How does a binder grip a surface where greasy and polar chemistry sit side by side? The target is Gar1, an H/ACA RNA-protein complex protein from a Candidatus Bathyarchaeota archaeon. Its site mixes aromatic and aliphatic side chains with serines and charged groups, so a binder must cover nonpolar surface while replacing the hydrogen bonds that polar groups make with water.

The target sequence: MVTRKGGSIKKGSQVGTVSHISRSSGNLILESSRNAKIGETVFDYKGKRVGVVFDVFGPVNKPYASVRTRIKKPEHLIGAELYSGRGKSRT

The starting binder, a 121-residue nanobody: QVQLQESGGGLVQAGGSLRLSCTYSGQTNSIFILGWFRQAPGKERETVATIMENDRFIQYADAVKGRFTISRDNAKDTVYLEMNSLKPEDTAVYYCASRRESRGRNYFDNWGQGTQVTVSS

Backbone model:
Amino acid sequence: MVTRKGGSIKKGSQVGTVSHISRSSGNLILESSRNAKIGETVFDYKGKRVGVVFDVFGPVNKPYASVRTRIKKPEHLIGAELYSGRGKSRT
Amino acid sequence: QVQLQESGGGLVQAGGSLRLSCTYSGQTNSIFILGWFRQAPGKERETVATIMENDRFIQYADAVKGRFTISRDNAKDTVYLEMNSLKPEDTAVYYCASRRESRGRNYFDNWGQGTQVTVSS
């Protein structure tokens, strides 16, 4: 999530939106993940660490990613946008 | 170790239809993405269609959109490719393949032996 310009927390790049939880691994599966880079830490809109990009796959123009997370009830993240950087914390 | 076996290839006239089947077995809970690929003589292997484990994320090569349909029947451990409005350019060996989550190795790691599809003009 982007905060307002001018001294607010600057957004990291949007990595993708959580679509579902992988049955094979338990990882978060992201769609619209054009900026996902393997090994990158990802955060929610409040700057809380969600996990690390584990895999990137799909066609070049519509990539997907998976994110390894240790969050205990990851189902509540379905629908959430994830970001590549925490930004400056103001919250 | 996933084993994949294709069937349903053959000779068909242009404009015709064919349905390919691919049965998978072994460590099938490791399958994350299934795909159909094809290779014509003298050409590189190319992606035809892919389907993710939950059937939500289906992708097609531009050349086959609107003509081909990938589908999956988990009760039968089978993935299908319905091919309609076939063209001579669709002539190739068609392969079924599977991929696990693999830390960005954009590489299918289990492959069938292939089935020939020949479309006559």

All structures and binding outcomes here are computed, not measured. Numbering runs sequentially along each chain and follows no antibody scheme. Substitutions always belong to the binder, and both chains start out with a D55 and an F57 of their own.

Is F32Y+E53Q+R56K an improvement or a regression in predicted binding over the starting design? A regression. In the starting binder, F32 in CDR1 rests on target I29 and F57. In CDR2, E53 hydrogen-bonds to target S22 and the backbone of R23 and S24, while binder R56 bonds to target S19. The variant cannot be placed reliably on the target, so the blame cannot be assigned to any one substitution.

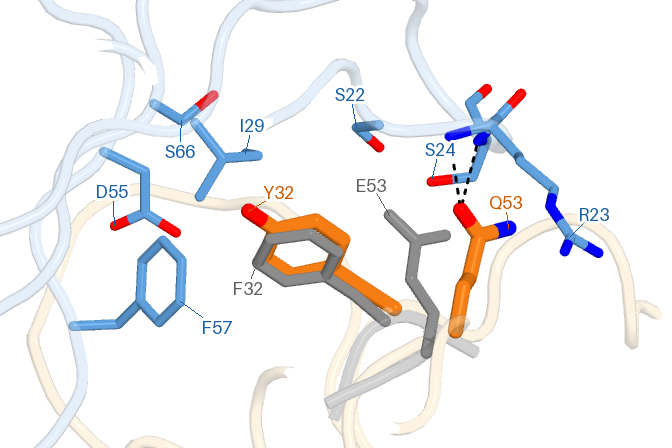
E53Q and F32Y are shown with old side chains in gray, new ones in orange, and target residues, including S22, R23, I29 and F57, in blue. Dashes in these pictures mark polar contacts in a single prediction; only those that persist from model to model count as bonds in the text.

True or false: with E101Y+S102R, the nanobody is predicted to bind less well than the starting design. True. E101 in CDR3 hydrogen-bonds to target S22, S25, N27 and S66, and the backbone of binder S102 bonds to target D55. No dependable complex emerges for the variant. Tyrosine plausibly fits poorly where a carboxylate is ringed by hydrogen-bond donors, but the bulky arginine may also contribute.

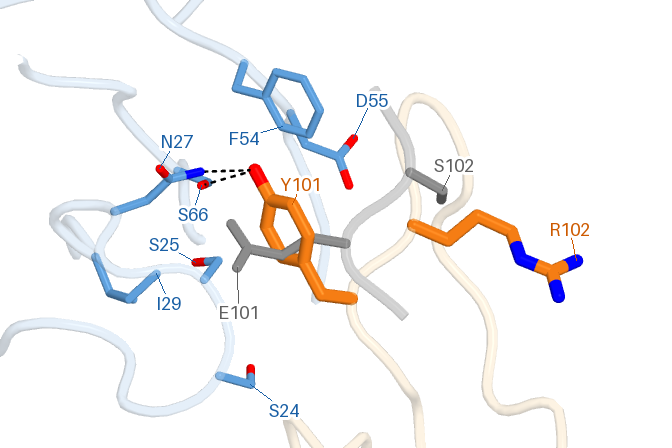
E101Y and S102R are shown near target S25, N27, F54, D55 and S66.

If F57Y+R103G is introduced, does predicted binding go down? No, it holds about steady, and the starting design stays. Y57 in CDR2 gains a hydrogen bond to target S19 and leaves target I29, while binder R56 loses its own bond to S19. In CDR3, glycine gives up most of R103's contact with target F54. These changes may cancel, or each may matter little.

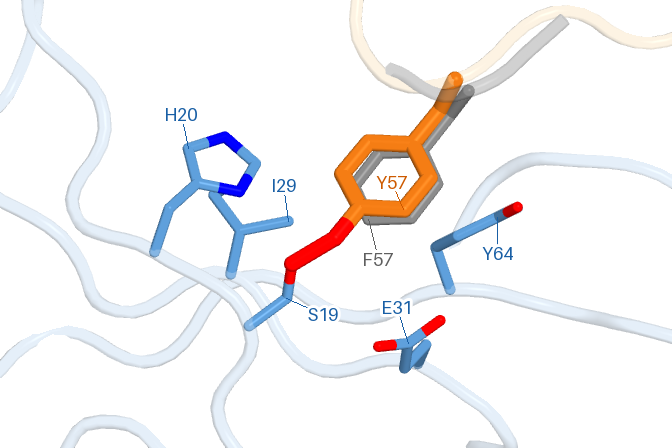
F57Y is shown among target S19, H20, I29, E31 and Y64.

Does E53D improve or worsen modelled binding? Neither; it performs on par and is not kept. The shorter acid preserves the contacts with target S22, R23 and S24 and adds a hydrogen bond to the S24 side chain. This stretch of the target seems to accept a carboxylate at either length, and an extra hydrogen bond need not bring a gain.

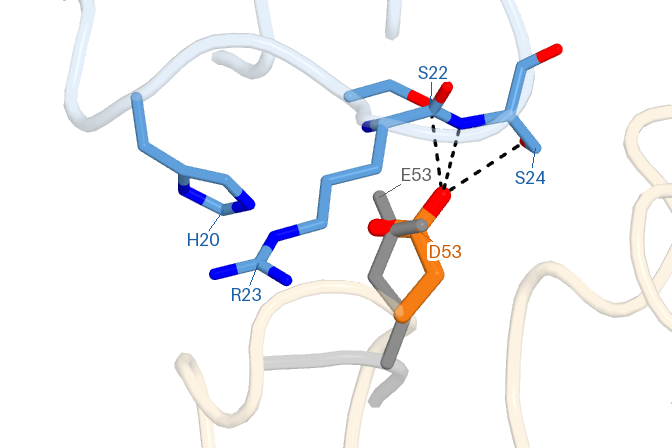
E53D is shown beside target H20, S22, R23 and S24.

True or false: N54L+R99K+E101D weakens predicted binding. True, and the variant has no trustworthy placement. In the starting binder, N54 hydrogen-bonds to target H20, R99 forms a salt bridge with target D55, and E101 reaches the polar cluster around target N27. Leucine cannot make that side-chain hydrogen bond, and the other substitutions keep their charges but alter reach and geometry. Any of them could be responsible.

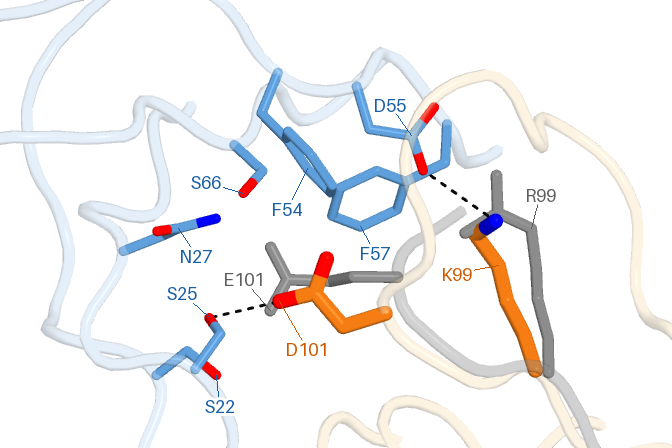
E101D and R99K are shown with target S22, S25, N27, D55 and S66.

Does predicted binding fall with S102G+R103L+F108W, all in CDR3? No, it rises sharply, making this the best design so far. G102 keeps the backbone bond to target D55, L103 trades contact with target F54 for a graze of D55, and position 108 still has no lasting partner. The gains appear nearby: binder R105 hydrogen-bonds to the backbone of target V56 and G58, and binder E101 settles against target D55. Binder E53, however, lets go of target R23 and S24. Glycine may allow the loop to reseat, but its effect is not isolated. All three substitutions carry forward.

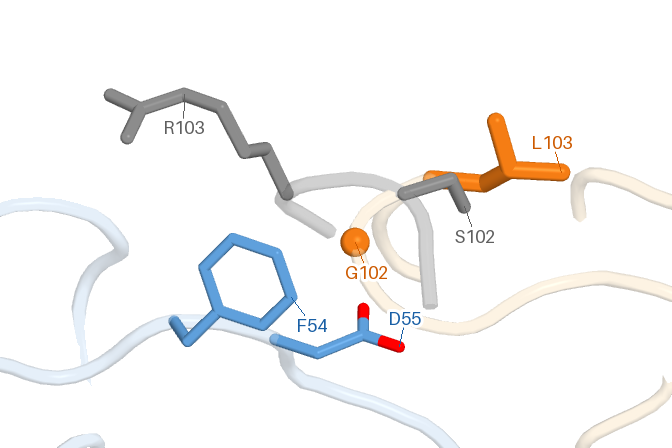
R103L and S102G are shown near target F54 and D55, with the old binder laid onto the new pose.

Is F57Y alone a predicted improvement or regression over the best design so far? Neither, so it is set aside. The ring stays against target H20 and Y64, and the tyrosine adds hydrogen bonds to target S19 and E31. On an exposed surface, such bonds may only repay the cost of displacing water.

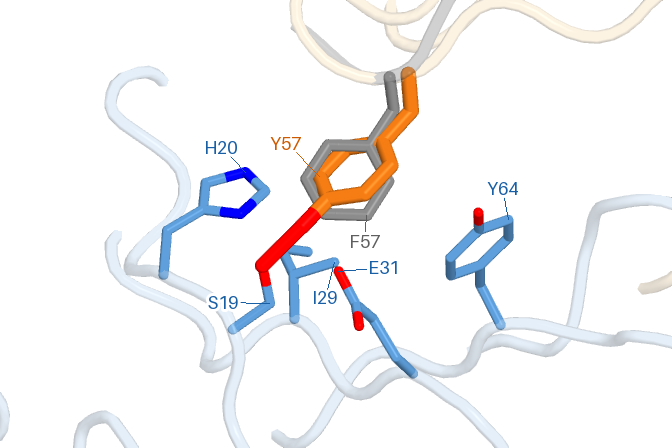
F57Y is shown with target S19, H20, I29, E31 and Y64.

True or false: with L103F, the nanobody is no longer expected to bind as well. True, so leucine stays. Either side chain only brushes target D55. Elsewhere, binder R105 loses its bond to the target G58 backbone, while binder M52 gains contact with target I29. The ring may disturb the way CDR3 sits.

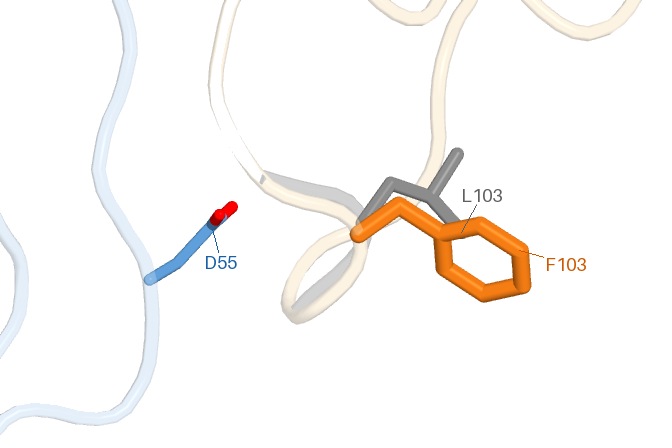
L103F is shown beside target D55.

With I33L+F57Y, does modelled binding go down? No, it goes up, and both substitutions join the best design so far. L33 in CDR1 lies against target F57, as isoleucine does. Binder Y57 keeps its contact with target Y64 but shifts from target H20 toward F57 and G58, and binder M52 meets target I29. Binder E53 loses its packing against target S22. Since F57Y alone is neutral on the same background, the comparison points to I33L, at least alongside tyrosine. Leucine's different branching may suit the hydrophobic patch better.

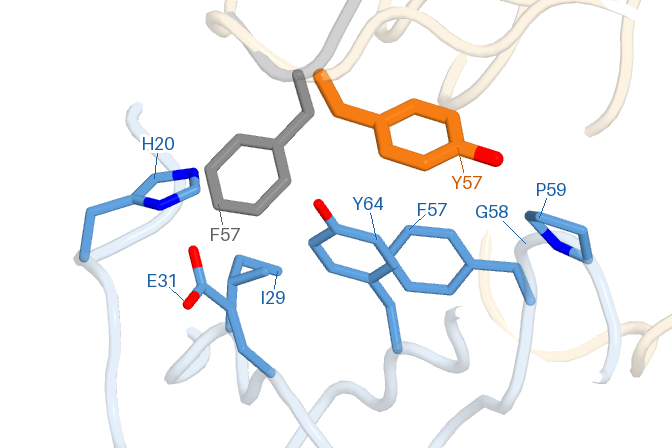
F57Y is shown near target H20, F57, G58 and Y64.

Is D55S+Q59L+G102N an improvement or a regression in computed binding? A large regression. In CDR2, position 55 has no stable target partner either way, and L59 touches target P59 just as glutamine does. The clearer change is in CDR3: N102 lacks glycine's backbone bond to target D55, and binder R105 loses its bonds to the backbone of target V56, F57 and G58. That makes G102N the likeliest culprit, although this step does not isolate it.

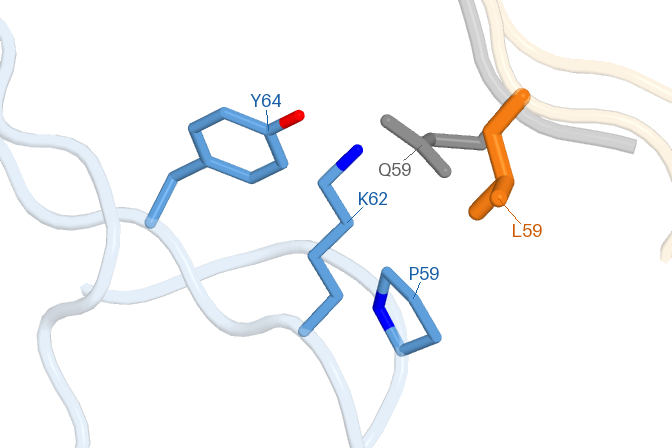
Q59L is shown with target P59, K62 and Y64.

True or false: E101Q+L103M lowers predicted binding. True, by a wide margin. Q101 keeps the hydrogen bonds to target S25, N27 and S66 and adds one to S22, but no longer presses against target D55. M103, like leucine, only skims that aspartate. Binder Y57 also slips off target F57 and G58, and binder R105 loses its bond to the target F57 backbone. A neutral amide may accept weaker hydrogen bonds than a carboxylate does, though methionine could share the blame.

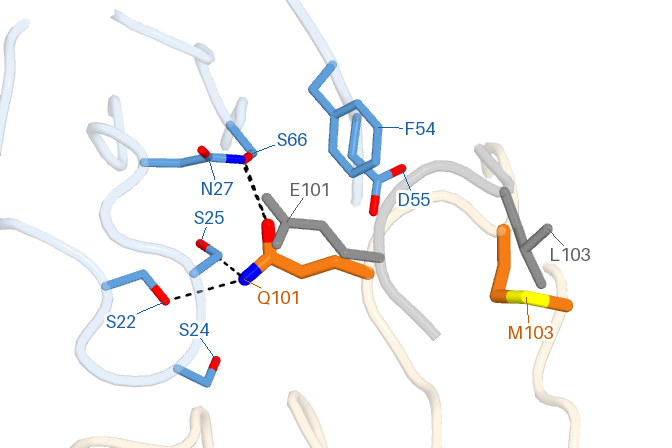
E101Q and L103M are shown near target S22, S25, N27, D55 and S66.

Now that the binder carries L33 and Y57, does L103F reduce predicted binding? Yes, it drops here too. Position 103 still makes only glancing contact with target D55, and binder Y57 loses touch with target G58. The local contacts do not explain the result, but leucine outperforms phenylalanine on both backgrounds.

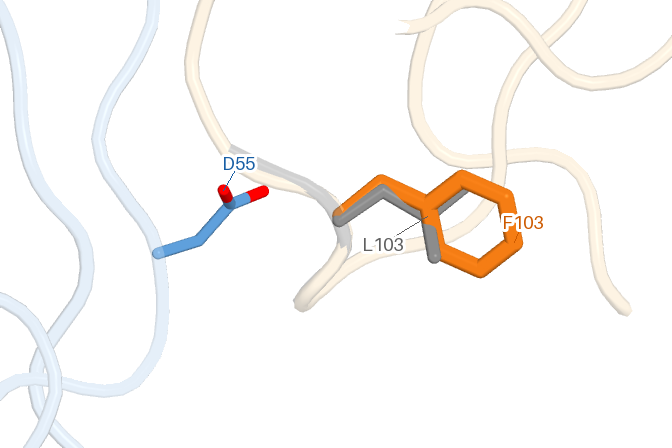
L103F is shown next to target D55.

Does F32L help or hurt modelled binding? It hurts greatly. Binder F32 spans target I29 and F57, whereas leucine reaches only F57. Other contacts rearrange, with binder Y57 leaving target F57 and G58 and binder E101 leaving target D55, and new CDR2 contacts do not compensate. The broad, flat ring seems to cover this patch in a way that a smaller hydrophobic side chain cannot.

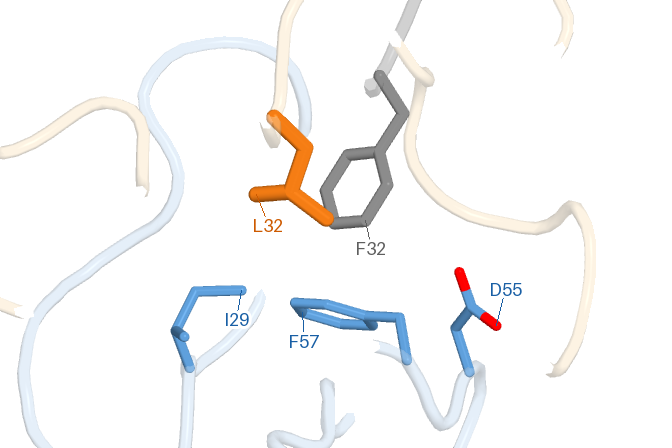
F32L is shown with target I29, D55 and F57.

True or false: with D55G in CDR2, the nanobody is predicted to bind less well. False; predicted binding improves, and this becomes the best design so far. Neither residue holds a steady contact with the target, but the neighbors change. Binder E53 gains a salt bridge with target R23, binder R56 a hydrogen bond to target H20, and binder Y57 one to target S19. The price is Y57's contact with target G58 and binder R105's bonds to target V56 and F57. Glycine may permit a turn that presents CDR2 better, and removing a negative charge may also help.

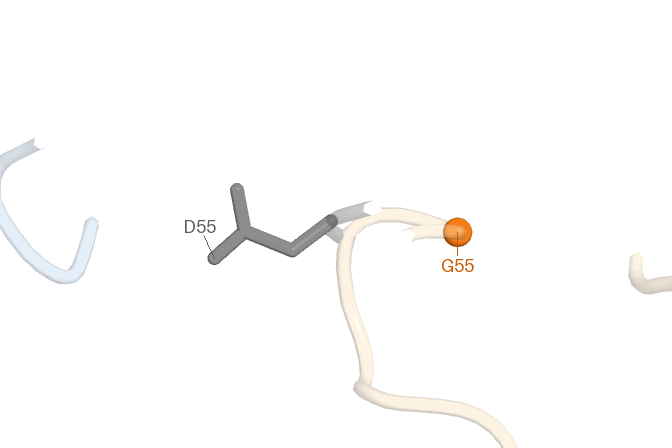
D55G is shown with the old binder laid onto the new pose and no target residue close enough to draw.

If R56K is introduced, does expected binding go down? Yes, so arginine stays. Binder R56 hydrogen-bonds to target S19 and H20 and lies against the histidine, which lysine scarcely reaches. Binder R105 regains its backbone bond to target V56, but that is not enough. With charge unchanged, the difference probably lies in arginine's flat guanidinium group and its spread of hydrogen-bond donors.

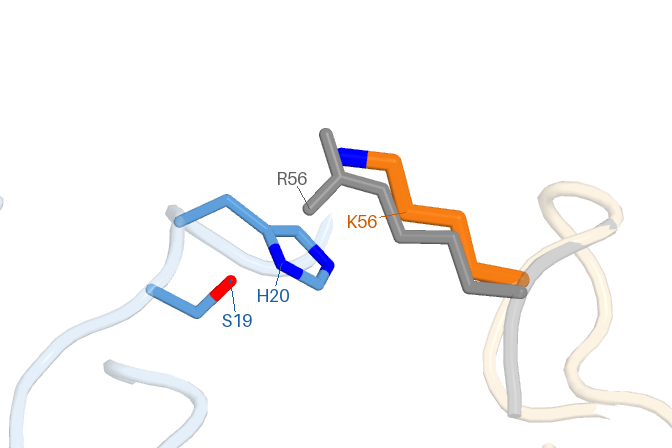
R56K is shown beside target S19 and H20.

Is L33H+L103D an improvement or a regression in predicted binding? A severe regression, with no credible bound arrangement. Histidine puts a polar ring where binder L33 meets target F57, and aspartate puts a negative charge near target D55. Both a poorer hydrophobic fit and charge repulsion are plausible, and this step cannot separate them.

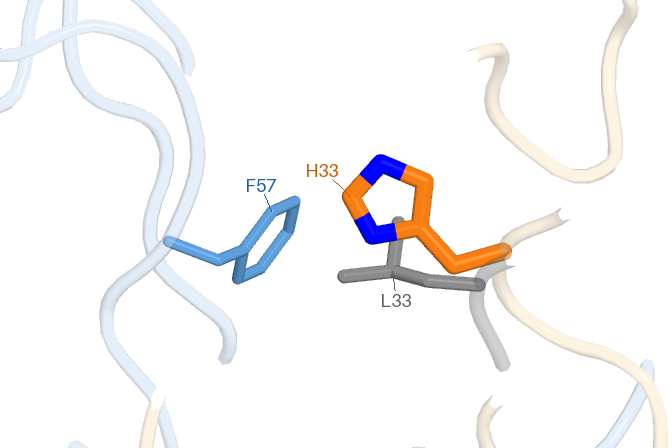
L33H is shown with target F57.

True or false: R56D+G104R falls short of the best design so far in computed binding. True, far short. D56 loses arginine's hydrogen bonds to target S19 and H20, and the salt bridge from binder E53 to target R23 disappears. In CDR3, R104 loses glycine's backbone bond to target D55 and finds no stable replacement. Both loops give up contacts, so either substitution may be costly.

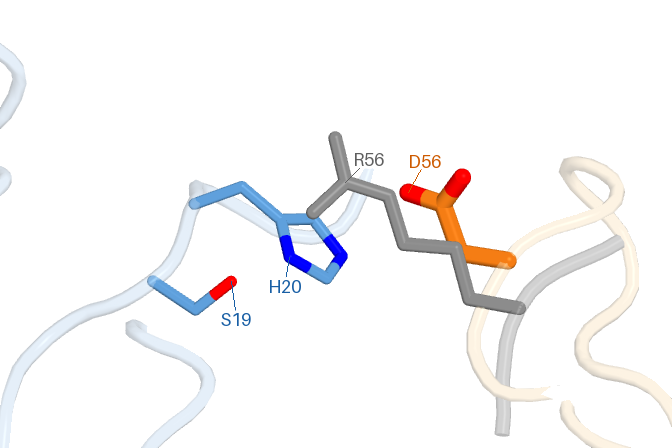
R56D is shown near target S19 and H20.

Does R99Q bring predicted binding down? Yes, steeply, and the complex can no longer be modelled with confidence. Binder R99 forms a salt bridge with target D55, which the shorter, neutral glutamine cannot do. Because this substitution comes alone, it is good evidence that R99 matters, most likely as a charged anchor for CDR3.

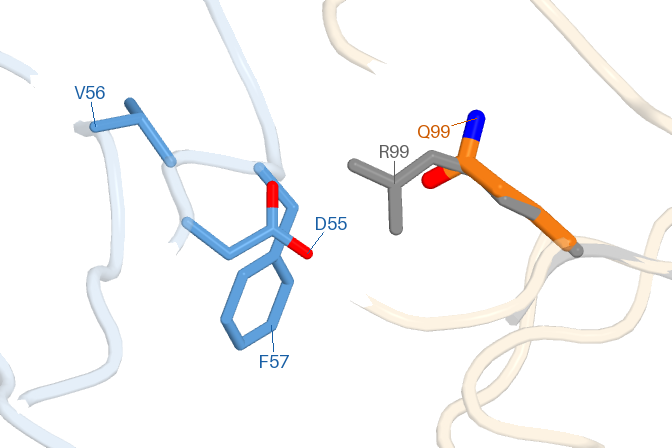
R99Q is shown near target D55, V56 and F57, with the variant laid onto the earlier design's pose.

Is E53R+Y57M+E101N a gain or a loss in predicted binding? A heavy loss, leaving no reliable placement to inspect. E53R would set a positive charge against target R23. Y57M removes the hydroxyl that bonds to target S19 and E31, along with the ring that sits among target H20, I29, F57 and Y64. E101N shortens and neutralizes the partner of target S25, N27 and S66. Each could do harm, and their shares are unknown.

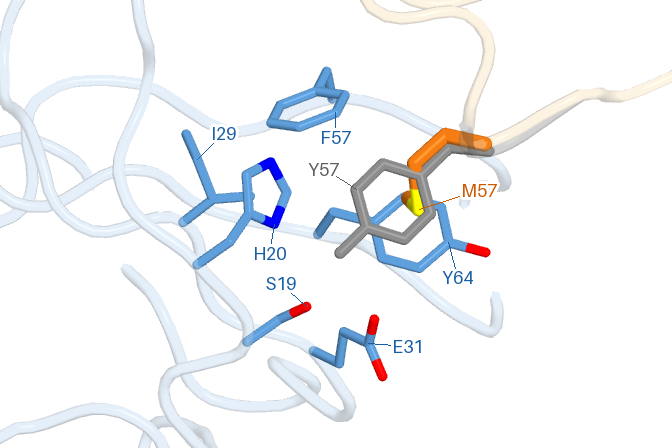
Y57M is shown among target S19, H20, I29, E31, F57 and Y64, with the variant laid onto the earlier design's pose.

The best design overall carries I33L+D55G+F57Y+S102G+R103L+F108W. Its interface is modelled with confidence, and it is predicted to bind far better than the starting nanobody.

Its sequence: QVQLQESGGGLVQAGGSLRLSCTYSGQTNSIFLLGWFRQAPGKERETVATIMENGRYIQYADAVKGRFTISRDNAKDTVYLEMNSLKPEDTAVYYCASRREGLGRNYWDNWGQGTQVTVSS

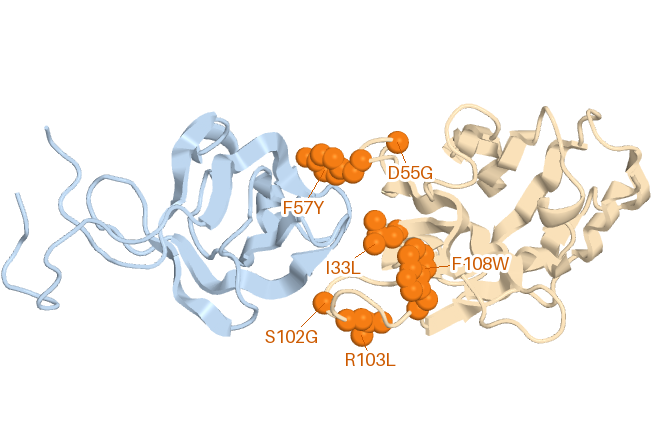
The whole final complex is shown with the target in pale blue, the binder in pale orange, and the side chains that differ from the start as orange spheres.

What, then, does this target want from a binder? The predictions favor a hydrophobic cover over target I29 and F57, supplied by the binder's aromatic F32, aliphatic L33 and M52. Beside it they favor a CDR3 built around target D55, with R99 providing the salt bridge and G102 and G104 providing backbone hydrogen bonds. Binder E101 offers a carboxylate to target S25, N27 and S66. Every variant that replaces it fares worse, although each also carries other substitutions.

In CDR2, the predictions favor arginine at 56 for target S19 and H20, and glycine at 55, even though it makes no steady contact itself. An acid at binder position 53 suits target R23, with aspartate matching glutamate on the starting background. Binder position 57 accommodates an aromatic ring against target Y64, and swapping phenylalanine for tyrosine alone makes little difference.

The clearest things to avoid in the binder are leucine at 32, glutamine at 99, lysine at 56 and phenylalanine at 103. With less certainty, the predictions also disfavor a polar residue at 33 and larger side chains in place of the CDR3 glycines. Keeping a residue's charge or hydrophobicity is no guarantee of keeping predicted affinity here, because side-chain shape and loop conformation appear to count as well.